# Binding a TF-B3 domain with a nanobody

The site on this TF-B3 domain-containing protein from Solanaceae poses a mixed chemical problem. A binder has to cover the aromatic side chains of a helix, satisfy backbone groups on a neighboring strand, and accommodate the positive charges nearby.

Target sequence: MAVRKTHSLFVTIPMTFARWTGIINMKKITLINGEGKKWKVNIEHIGPRVLIKGGWAAFRTQNKIAANGETCRFKLIQGYGRGRGRPCYVLQVEKIPKP

Starting nanobody (VHH) sequence: EVQLVESGGGLVQAGDSLRLSCTASGRTSSILLTAWFRQAPGKEREFVSVIRASVGLTDYADSVRGRFSISADSAKNTVYLQMNSLKPEDTAVYYCAVTTVIEPGFYQRREAYAHWGQGTQVTVSS

Structure prediction before any mutation:
């Protein structure tokens, strides 16, 4: 289960997840919420770390995810945009309810 | 929606090799990971190997690392498990499984996989 505490400006992606999904090789991906609404976000490398950074604040704010202390589940759902054969990586992001 | 058929099992002697095949049909474009699991009598299914050919990654259970090799032929929608230096302890029903969703830290667990084949028996006599 991919459960991450989120930062106001970015989310660090576990390296194993980044490698197995192929996100480590992408510059942009799509996030979707539980309603299927889509946001484009940037993948950035800072040293050995892989992050969702550009676009995260907009996604977080519009989905009412607090600046810190919220936990989200991330799942790769393979989808393709326009253009057959081109990789289009879609992450489904769900806020995890507090107990 | 996704169907999996394993083949290539049989009765062999210790030290022999076998090659298992898993052919997928149906909505195969949604497959993200393909794995092999095995189940010996009286035991739970255990992870053997996994591949995601599109990103060039494989992994193996420690008990088979160095003896088993997983590969894929995407044109045929087929994943292979080459099993070398077989031991009686490798005796099991071997299952192919696929998932259409990837979550971190989950791919070695049977709960990660939504679609399973019927299994193929491998028996290794001493």
């Amino acid at each position: 289960m991919a459960v991450r505490k989120t930062h106001s400006l970015f989310v660090t992606i576990p390296m194993t997840f980044a490698r197995w999904t192929g996100i480590i090789n992408m510059k942009k991906i799509t996030l979707i919420n539980g309603e299927g609404k889509k946001w484009k976000v940037n993948i950035e490398h800072i040293g050995p770390r892989v992050l969702i950074k550009g676009g995260w604040a907009a996604f977080r704010t519009q989905n009412k995810i607090a600046a810190n202390g919220e936990t989200c589940r991330f799942k790769l759902i393979q989808g393709y945009g326009r253009g057959r054969g081109r990789p289009c990586y879609v992450l489904q992001v769900e806020k995890i309810p507090k107990p | 929606e996704v169907q999996l058929v394993e083949s290539g099992g049989g009765l062999v002697q210790a030290g022999d090799s076998l090659r298992l095949s898993c052919t997928a049909s149906g909505r195969t474009s949604s497959i993200l990971l393909t794995a092999w699991f095995r189940q010996a009598p009286g035991k739970e299914r255990e992870f053997v190997s996994v591949i995601r050919a599109s990103v060039g990654l494989t992994d193996y259970a420690d008990s088979v690392r160095g003896r088993f090799s997983i590969s894929a032929d995407s044109a045929k929608n087929t994943v292979y498990l080459q099993m070398n230096s077989l031991k009686p302890e490798d005796t099991a029903v071997y299952y192919c499984a696929v998932t259409t969703v990837i979550e971190p830290g989950f791919y070695q667990r049977r709960e990660a996989y939504a679609h399973w084949g019927q299994g193929t028996q491998v028996t290794v006599s001493s």

Residues are numbered sequentially along each chain, not by an antibody scheme, and all mutations are in the binder. Every structure and binding effect here was computed, and none has been tested experimentally.

In the starting model, binder Leu33 (CDR1), Val50, Arg52, Leu57 and Asp59 (CDR2), and Tyr107 (CDR3) surrounded the target's helical Trp20. Binder Leu32 and Ile102 met Leu76 on the target's strand, while binder Glu103 formed a salt bridge with target Lys75.

## Mutant 1

Following L33E + D59T + P104R, predicted binding fell far below that of the starting design, and no reliable pose emerged. Binder Leu33 and Asp59 had lain against target Trp20, and Pro104 against target Ala2 and Phe17. Placing charges at two nonpolar contacts may have been costly.

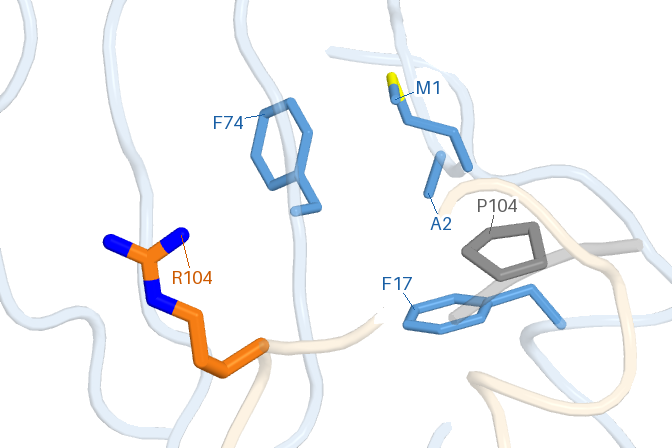
P104R overlaid on the earlier pose near target Met1, Ala2 and Phe17, with the old side chain gray, the new one orange and target residues blue. Each close-up shows one of several predicted models, with close polar atoms joined by dashes; the text follows the consensus of the predictions, so the two can differ.

## Mutant 2

Given I51L + R52Q + P104G, the mutant was expected to bind about as well as the starting design, which was retained. Binder Gln52 kept the hydrogen bond to the target's Trp20 backbone but lost the one to Thr21, and Leu51 made no lasting contact. Gly104 gave up proline's packing and its backbone bond to target Met1. A new backbone bond between binder Glu103 and target Ala2 may have compensated.

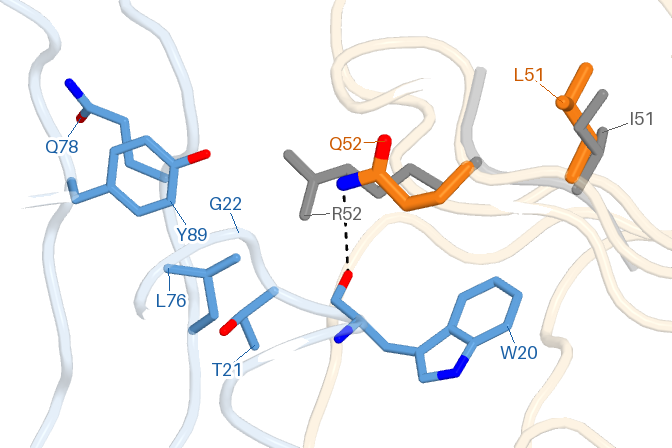
R52Q and I51L near target Trp20 and Thr21.

## Mutant 3

The predicted effect of L32A + R52Q + I102L was strongly negative, and the complex could not be modeled with confidence. Binder Leu32 and Ile102 had both rested on target Leu76, with Ile102 also bonding to its backbone. Since R52Q had been tolerated in mutant 2, disturbance of this hydrophobic cluster seemed the likelier cause.

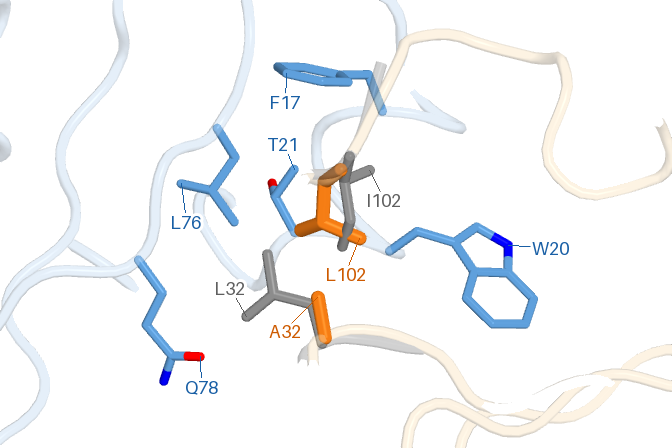
I102L and L32A overlaid on the earlier pose near target Phe17, Thr21 and Leu76.

## Mutant 4

With L32T + F106Y + Y107L in place, modeled binding was weaker than for the starting design, and the pose was uncertain. Threonine offered less nonpolar surface where binder Leu32 had met target Leu76, and leucine removed the ring that had lain against target Trp20. Binder Phe106 had only grazed target Met1.

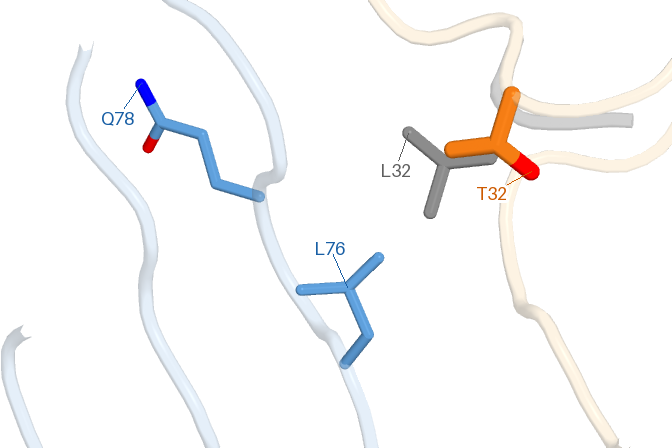
L32T near target Leu76 and Gln78.

## Mutant 5

Introduced into the binder, I31L + L32N + L57F + E103D lowered the predicted affinity and left no dependable pose. Binder Ile31 had made no stable contact, but the other mutations put an amide near target Leu76, added bulk near target Arg19 and Trp20, and shortened the acid that had reached target Lys75. Any of these could have contributed.

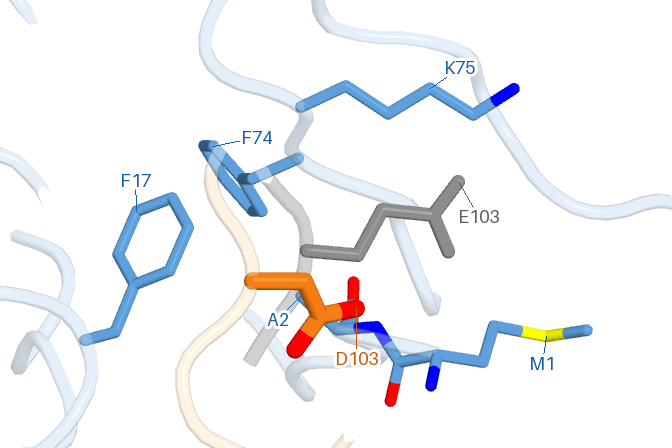
E103D overlaid on the earlier pose near target Phe74 and Lys75.

## Mutant 6

Once S29N + S54R + Y107R were made, the binder was predicted to grip the target more tightly, and this became the best design so far. Neither serine had held a steady contact. Binder Arg54 now lay against Tyr80 in a target loop, and Asn29 brushed the same residue. Binder Arg107 took over tyrosine's contact with target Trp20. Arginine's flat, charged end suits aromatic faces, which may explain the gain, although no mutation was tested alone.

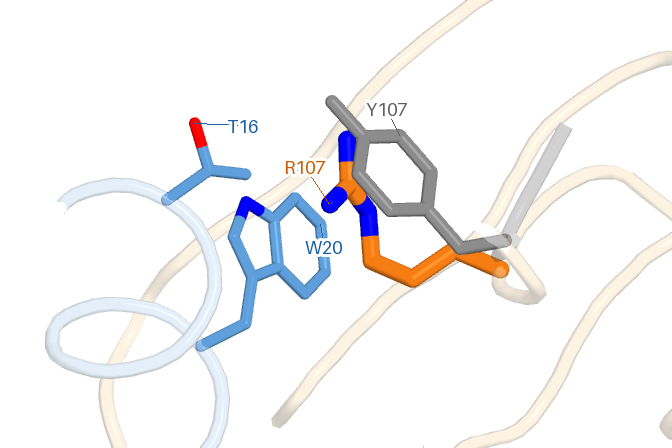
Y107R near target Thr16 and Trp20.

## Mutant 7

Following N29V + L32F + R107N, predicted binding dropped far below the best design so far, with no credible pose. Phenylalanine may have crowded the binder's contact with target Leu76, while asparagine offered much less reach toward target Trp20. Binder Asn29 had touched target Tyr80 only lightly.

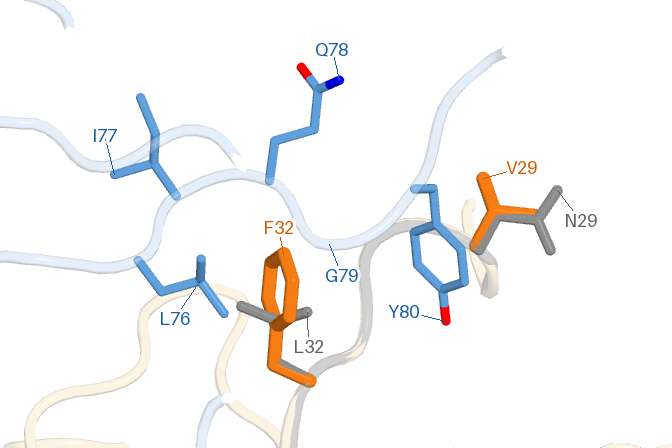
L32F and N29V overlaid on the earlier pose near target Leu76 and Tyr80.

## Mutant 8

Given N29S + L57V + P104G, the mutant was expected to fall short of the best design so far. Binder Val57 no longer reached target Arg19, Gly104 barely met target Phe17, and binder Val50 and Arg52 lost their hold on target Trp20. New contacts formed, including binder Ser29 with target Tyr80, Leu32 with target Ile77 and Gln78, and Arg52 with target Tyr89. These apparently did not repay the looser fit around the tryptophan.

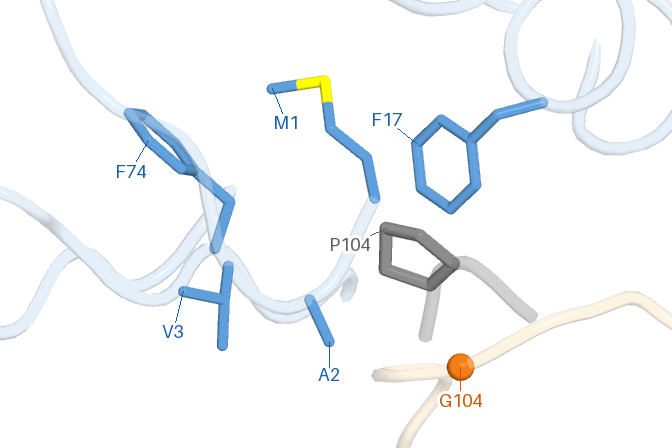
P104G near target Met1, Ala2 and Phe17.

## Mutant 9

The computed effect of N29S + L57S + R107Y was a large loss, and the binder's placement was unresolved. Two mutations restored starting residues, so the only new chemistry was serine at binder position 57. It probably could not replace leucine's cover over target Arg19 and Trp20, though the reversions may also have mattered.

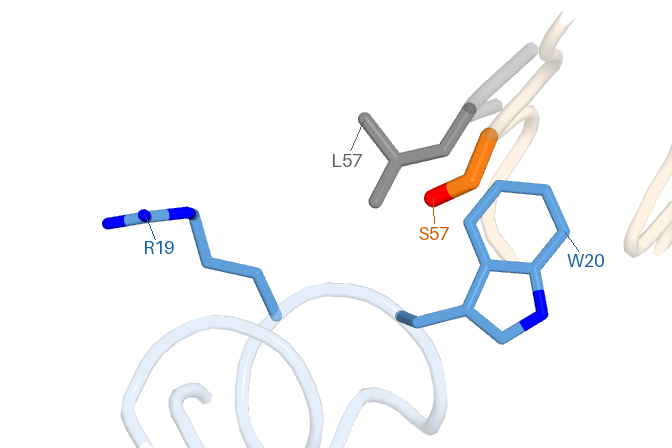
L57S near target Arg19 and Trp20.

## Mutant 10

With I102M + F106L + E111S + A114S in place, predicted binding was stronger, and all four mutations were carried forward in the new best design so far. Binder Met102 traded isoleucine's contact with target Phe17 for one with Trp20, keeping Thr21, Leu76 and the backbone bond to Leu76. Its flexible, unbranched side chain may fit better between helix and strand.

Binder Arg52 also gained a hydrogen bond to the target's Gly79 backbone. Binder Leu106 just touched target Met1, and neither new serine made a lasting contact. The individual contributions were not separated.

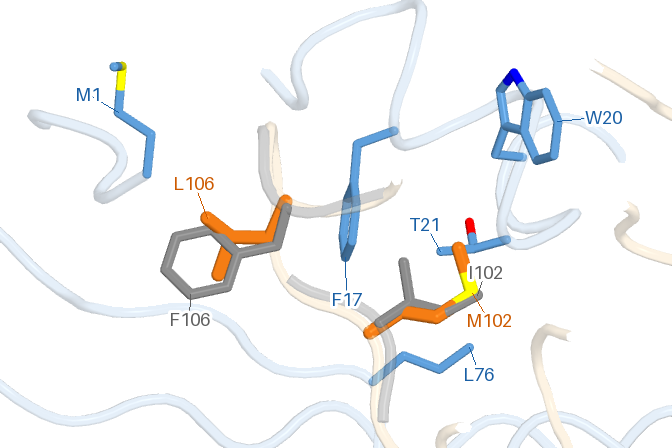
I102M and F106L near target Met1, Phe17, Trp20 and Leu76.

## Mutant 11

Introduced together, S30N + R52F + L57Q + L106Y severely compromised the predicted affinity. Binder Phe52 packed against target Trp20, Thr21 and Tyr89, but its ring could not make arginine's hydrogen bonds to the target backbone. Binder Gln57 lost target Arg19, Asp59 left target Trp20, and Arg54 shifted from target Tyr80 to Gln78 and Tyr89. Binder Asn30 stayed marginal, and a new bond from Tyr106 to the target's Met1 backbone did not rescue the mutant.

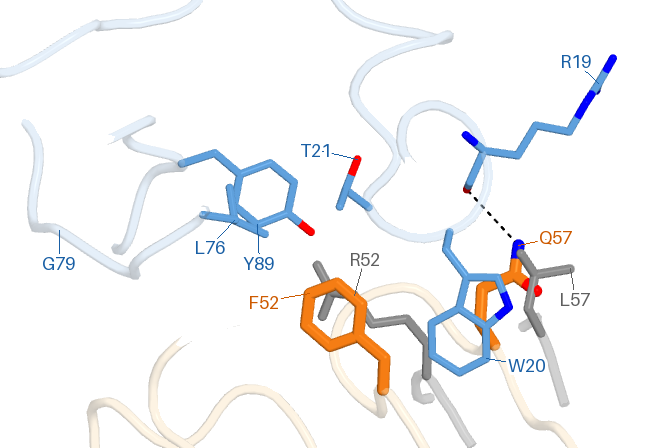
R52F and L57Q near target Arg19, Trp20, Thr21 and Tyr89.

## Mutant 12

Once R52N + R54G + S114D were made, the modeled grip was looser than for the best design so far. The shorter Asn52 still bonded to the target's Trp20 backbone but no longer to Thr21 or Gly79. Gly54 removed a possible repulsion with target Arg84, yet surrendered most of the contact with target Tyr80. Binder Asp114 made no steady contact, so the two lost arginines were the likelier explanation.

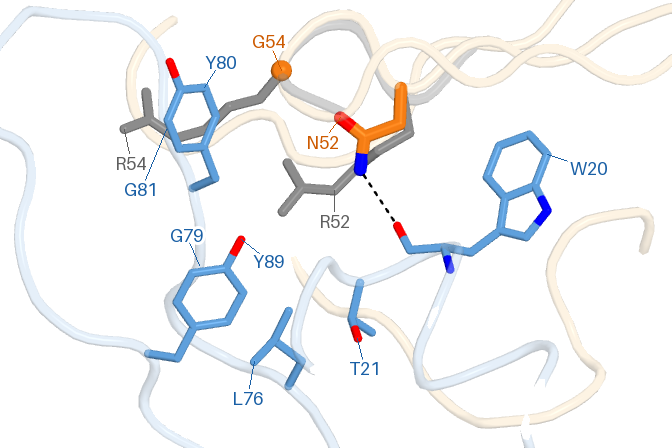
R52N and R54G near target Trp20, Thr21, Gly79 and Tyr80.

## Mutant 13

Following R54K + V55A + T58V, predicted binding was reduced. Binder Lys54 still lay against target Tyr80, Ala55 lost valine's light contacts with target Arg19 through Gly22, and Val58 grazed target Trp20 as threonine had. These small differences did not clearly explain the result.

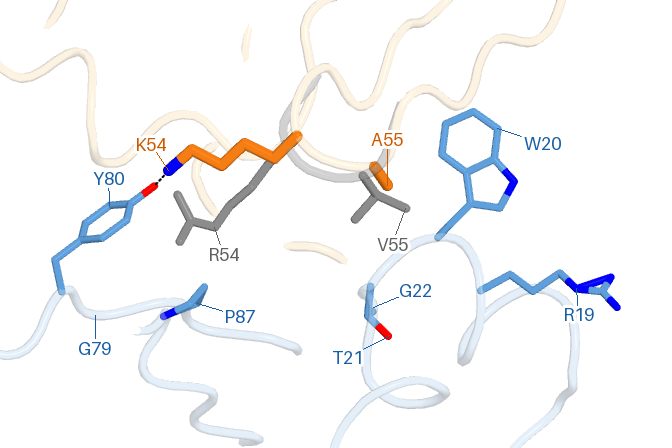
R54K and V55A near target Trp20, Gly22 and Tyr80.

## Mutant 14

Given L32M + I51T + R107S, the mutant was expected to fall far short of the best design so far. Binder Met32 extended its packing from target Leu76 to Ile77 and Gln78, and position 51 remained peripheral. Binder Ser107, however, lost contact with target Trp20, again suggesting that covering this ring mattered more than extra contact along the strand.

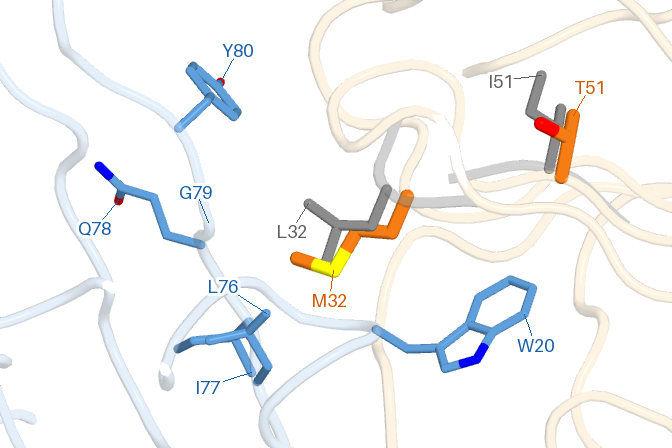
L32M and I51T near target Trp20, Leu76, Ile77 and Gln78.

## Mutant 15

The predicted effect of N29L + L57Y + P104M + R107I was sharply negative, with no trustworthy pose. All four original binder residues had been in contact: Asn29 with target Tyr80, Pro104 with target Phe17, and Leu57 and Arg107 with target Trp20. The replacements were largely hydrophobic, so nonpolar character alone did not appear sufficient.

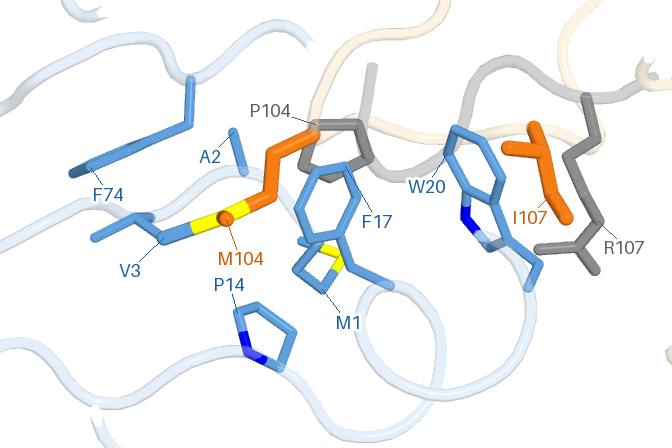
P104M and R107I near target Phe17 and Trp20.

## Mutant 16

With N29S + L33G + R52N + M102I in place, modeled binding was far weaker and the pose was undetermined. Serine and isoleucine restored starting residues, and Asn52 had retained a pose in mutant 12. The new feature was glycine at binder position 33, which removed a side chain from target Trp20 and may have compounded the other changes.

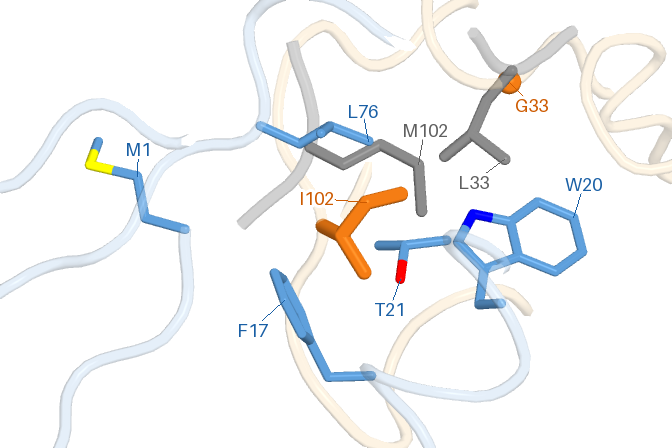
M102I and L33G near target Trp20, Thr21 and Leu76.

## Mutant 17

Introduced into the binder, N29S + R54G + L57I + R107Y greatly reduced the predicted affinity. Binder Ile57 preserved the contacts with target Arg19 and Trp20, and Tyr107 still met Trp20. However, binder Ser29 and Gly54 both let go of target Tyr80, and Arg52 lost its bond to target Gly79. Release of this loop probably outweighed a new contact between binder Glu103 and target Ala2.

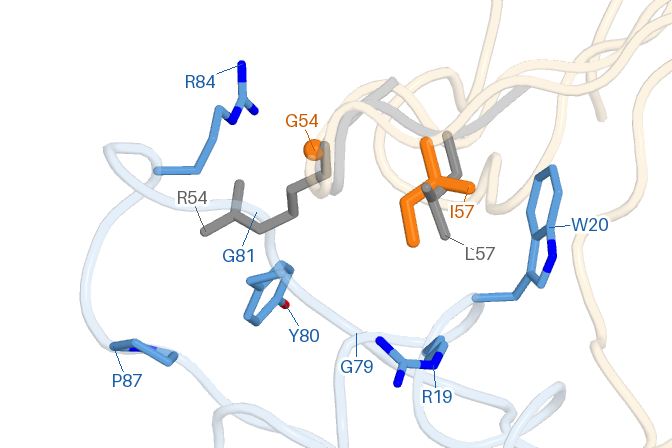
L57I and R54G near target Arg19, Trp20 and Tyr80.

## Mutant 18

Once L33W + R54V + L57V + D59Y were made, the predicted grip was far looser, and no convincing pose remained. Three mutations reshaped the binder's pocket for target Trp20, two of them with large rings that may have crowded it. Binder Val54 also offered less reach toward target Tyr80.

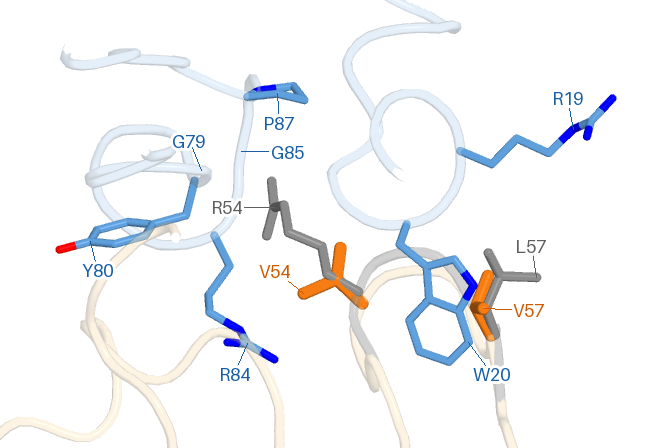
R54V and L57V overlaid on the earlier pose near target Arg19, Trp20 and Tyr80.

## Mutant 19

Following R52L + L106M + R107K, predicted binding fell steeply and the pose was unreliable. Leucine could not supply binder Arg52's hydrogen bonds to the target backbone. Lysine kept the charge at binder position 107 but lacked arginine's flat surface for target Trp20. Binder Leu106 had been only marginally involved.

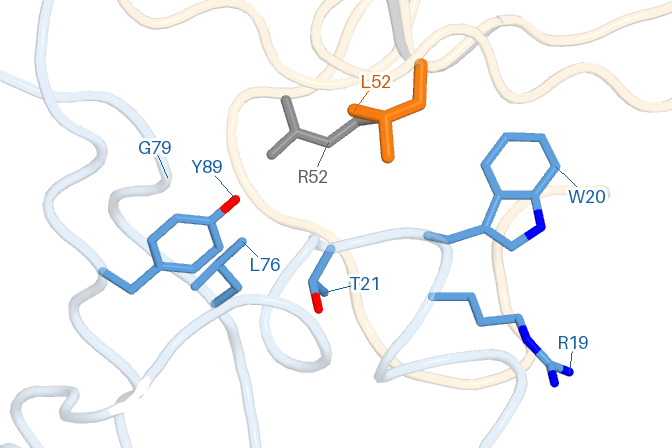
R52L overlaid on the earlier pose near target Trp20, Thr21 and Gly79.

## The best design

Mutant 10 was the best overall, combining S29N + S54R + Y107R with I102M + F106L + E111S + A114S. It was predicted to bind far better than the starting design, although its modeled interface was only moderately confident.

Final sequence: EVQLVESGGGLVQAGDSLRLSCTASGRTNSILLTAWFRQAPGKEREFVSVIRARVGLTDYADSVRGRFSISADSAKNTVYLQMNSLKPEDTAVYYCAVTTVMEPGLRQRRSAYSHWGQGTQVTVSS

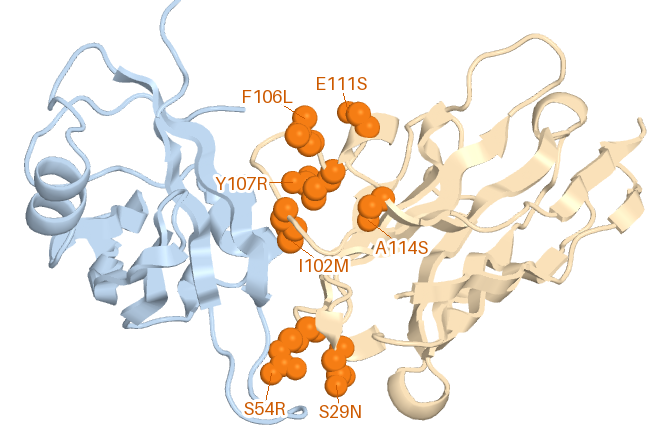
The final complex, with the target pale blue, the binder pale orange and side chains that differ from the start as orange spheres.

## What this target wants

The predictions favored a close enclosure of target Trp20 by binder Leu33, Val50, Arg52, Leu57, Asp59, Met102 and Arg107. Medium-sized aliphatic side chains suited positions 33 and 57, and a long, flat-ended one suited 107. At 52 they favored a hydrogen-bond donor, with arginine reaching the backbone of target Trp20, Thr21 and Gly79. Glutamine was tolerated there in an early mutant.

On the strand, the favored design placed binder Leu32 and Met102 against target Leu76, with a backbone bond from position 102. Binder Val101 met target Ile77, and Pro104 met target Phe17. The acidic Glu103 paired with target Arg73 and lay against Lys75. Binder Asn29 and Arg54 extended the interface to target Tyr80, despite the nearby positive charge of target Arg84.

The predictions disfavored nonpolar replacements at 52, shortening at 107, loss of the Tyr80 contacts, and every mutant that replaced Leu32, Leu33 or Leu57. Because mutations always came in groups, these preferences remain inferences about individual positions.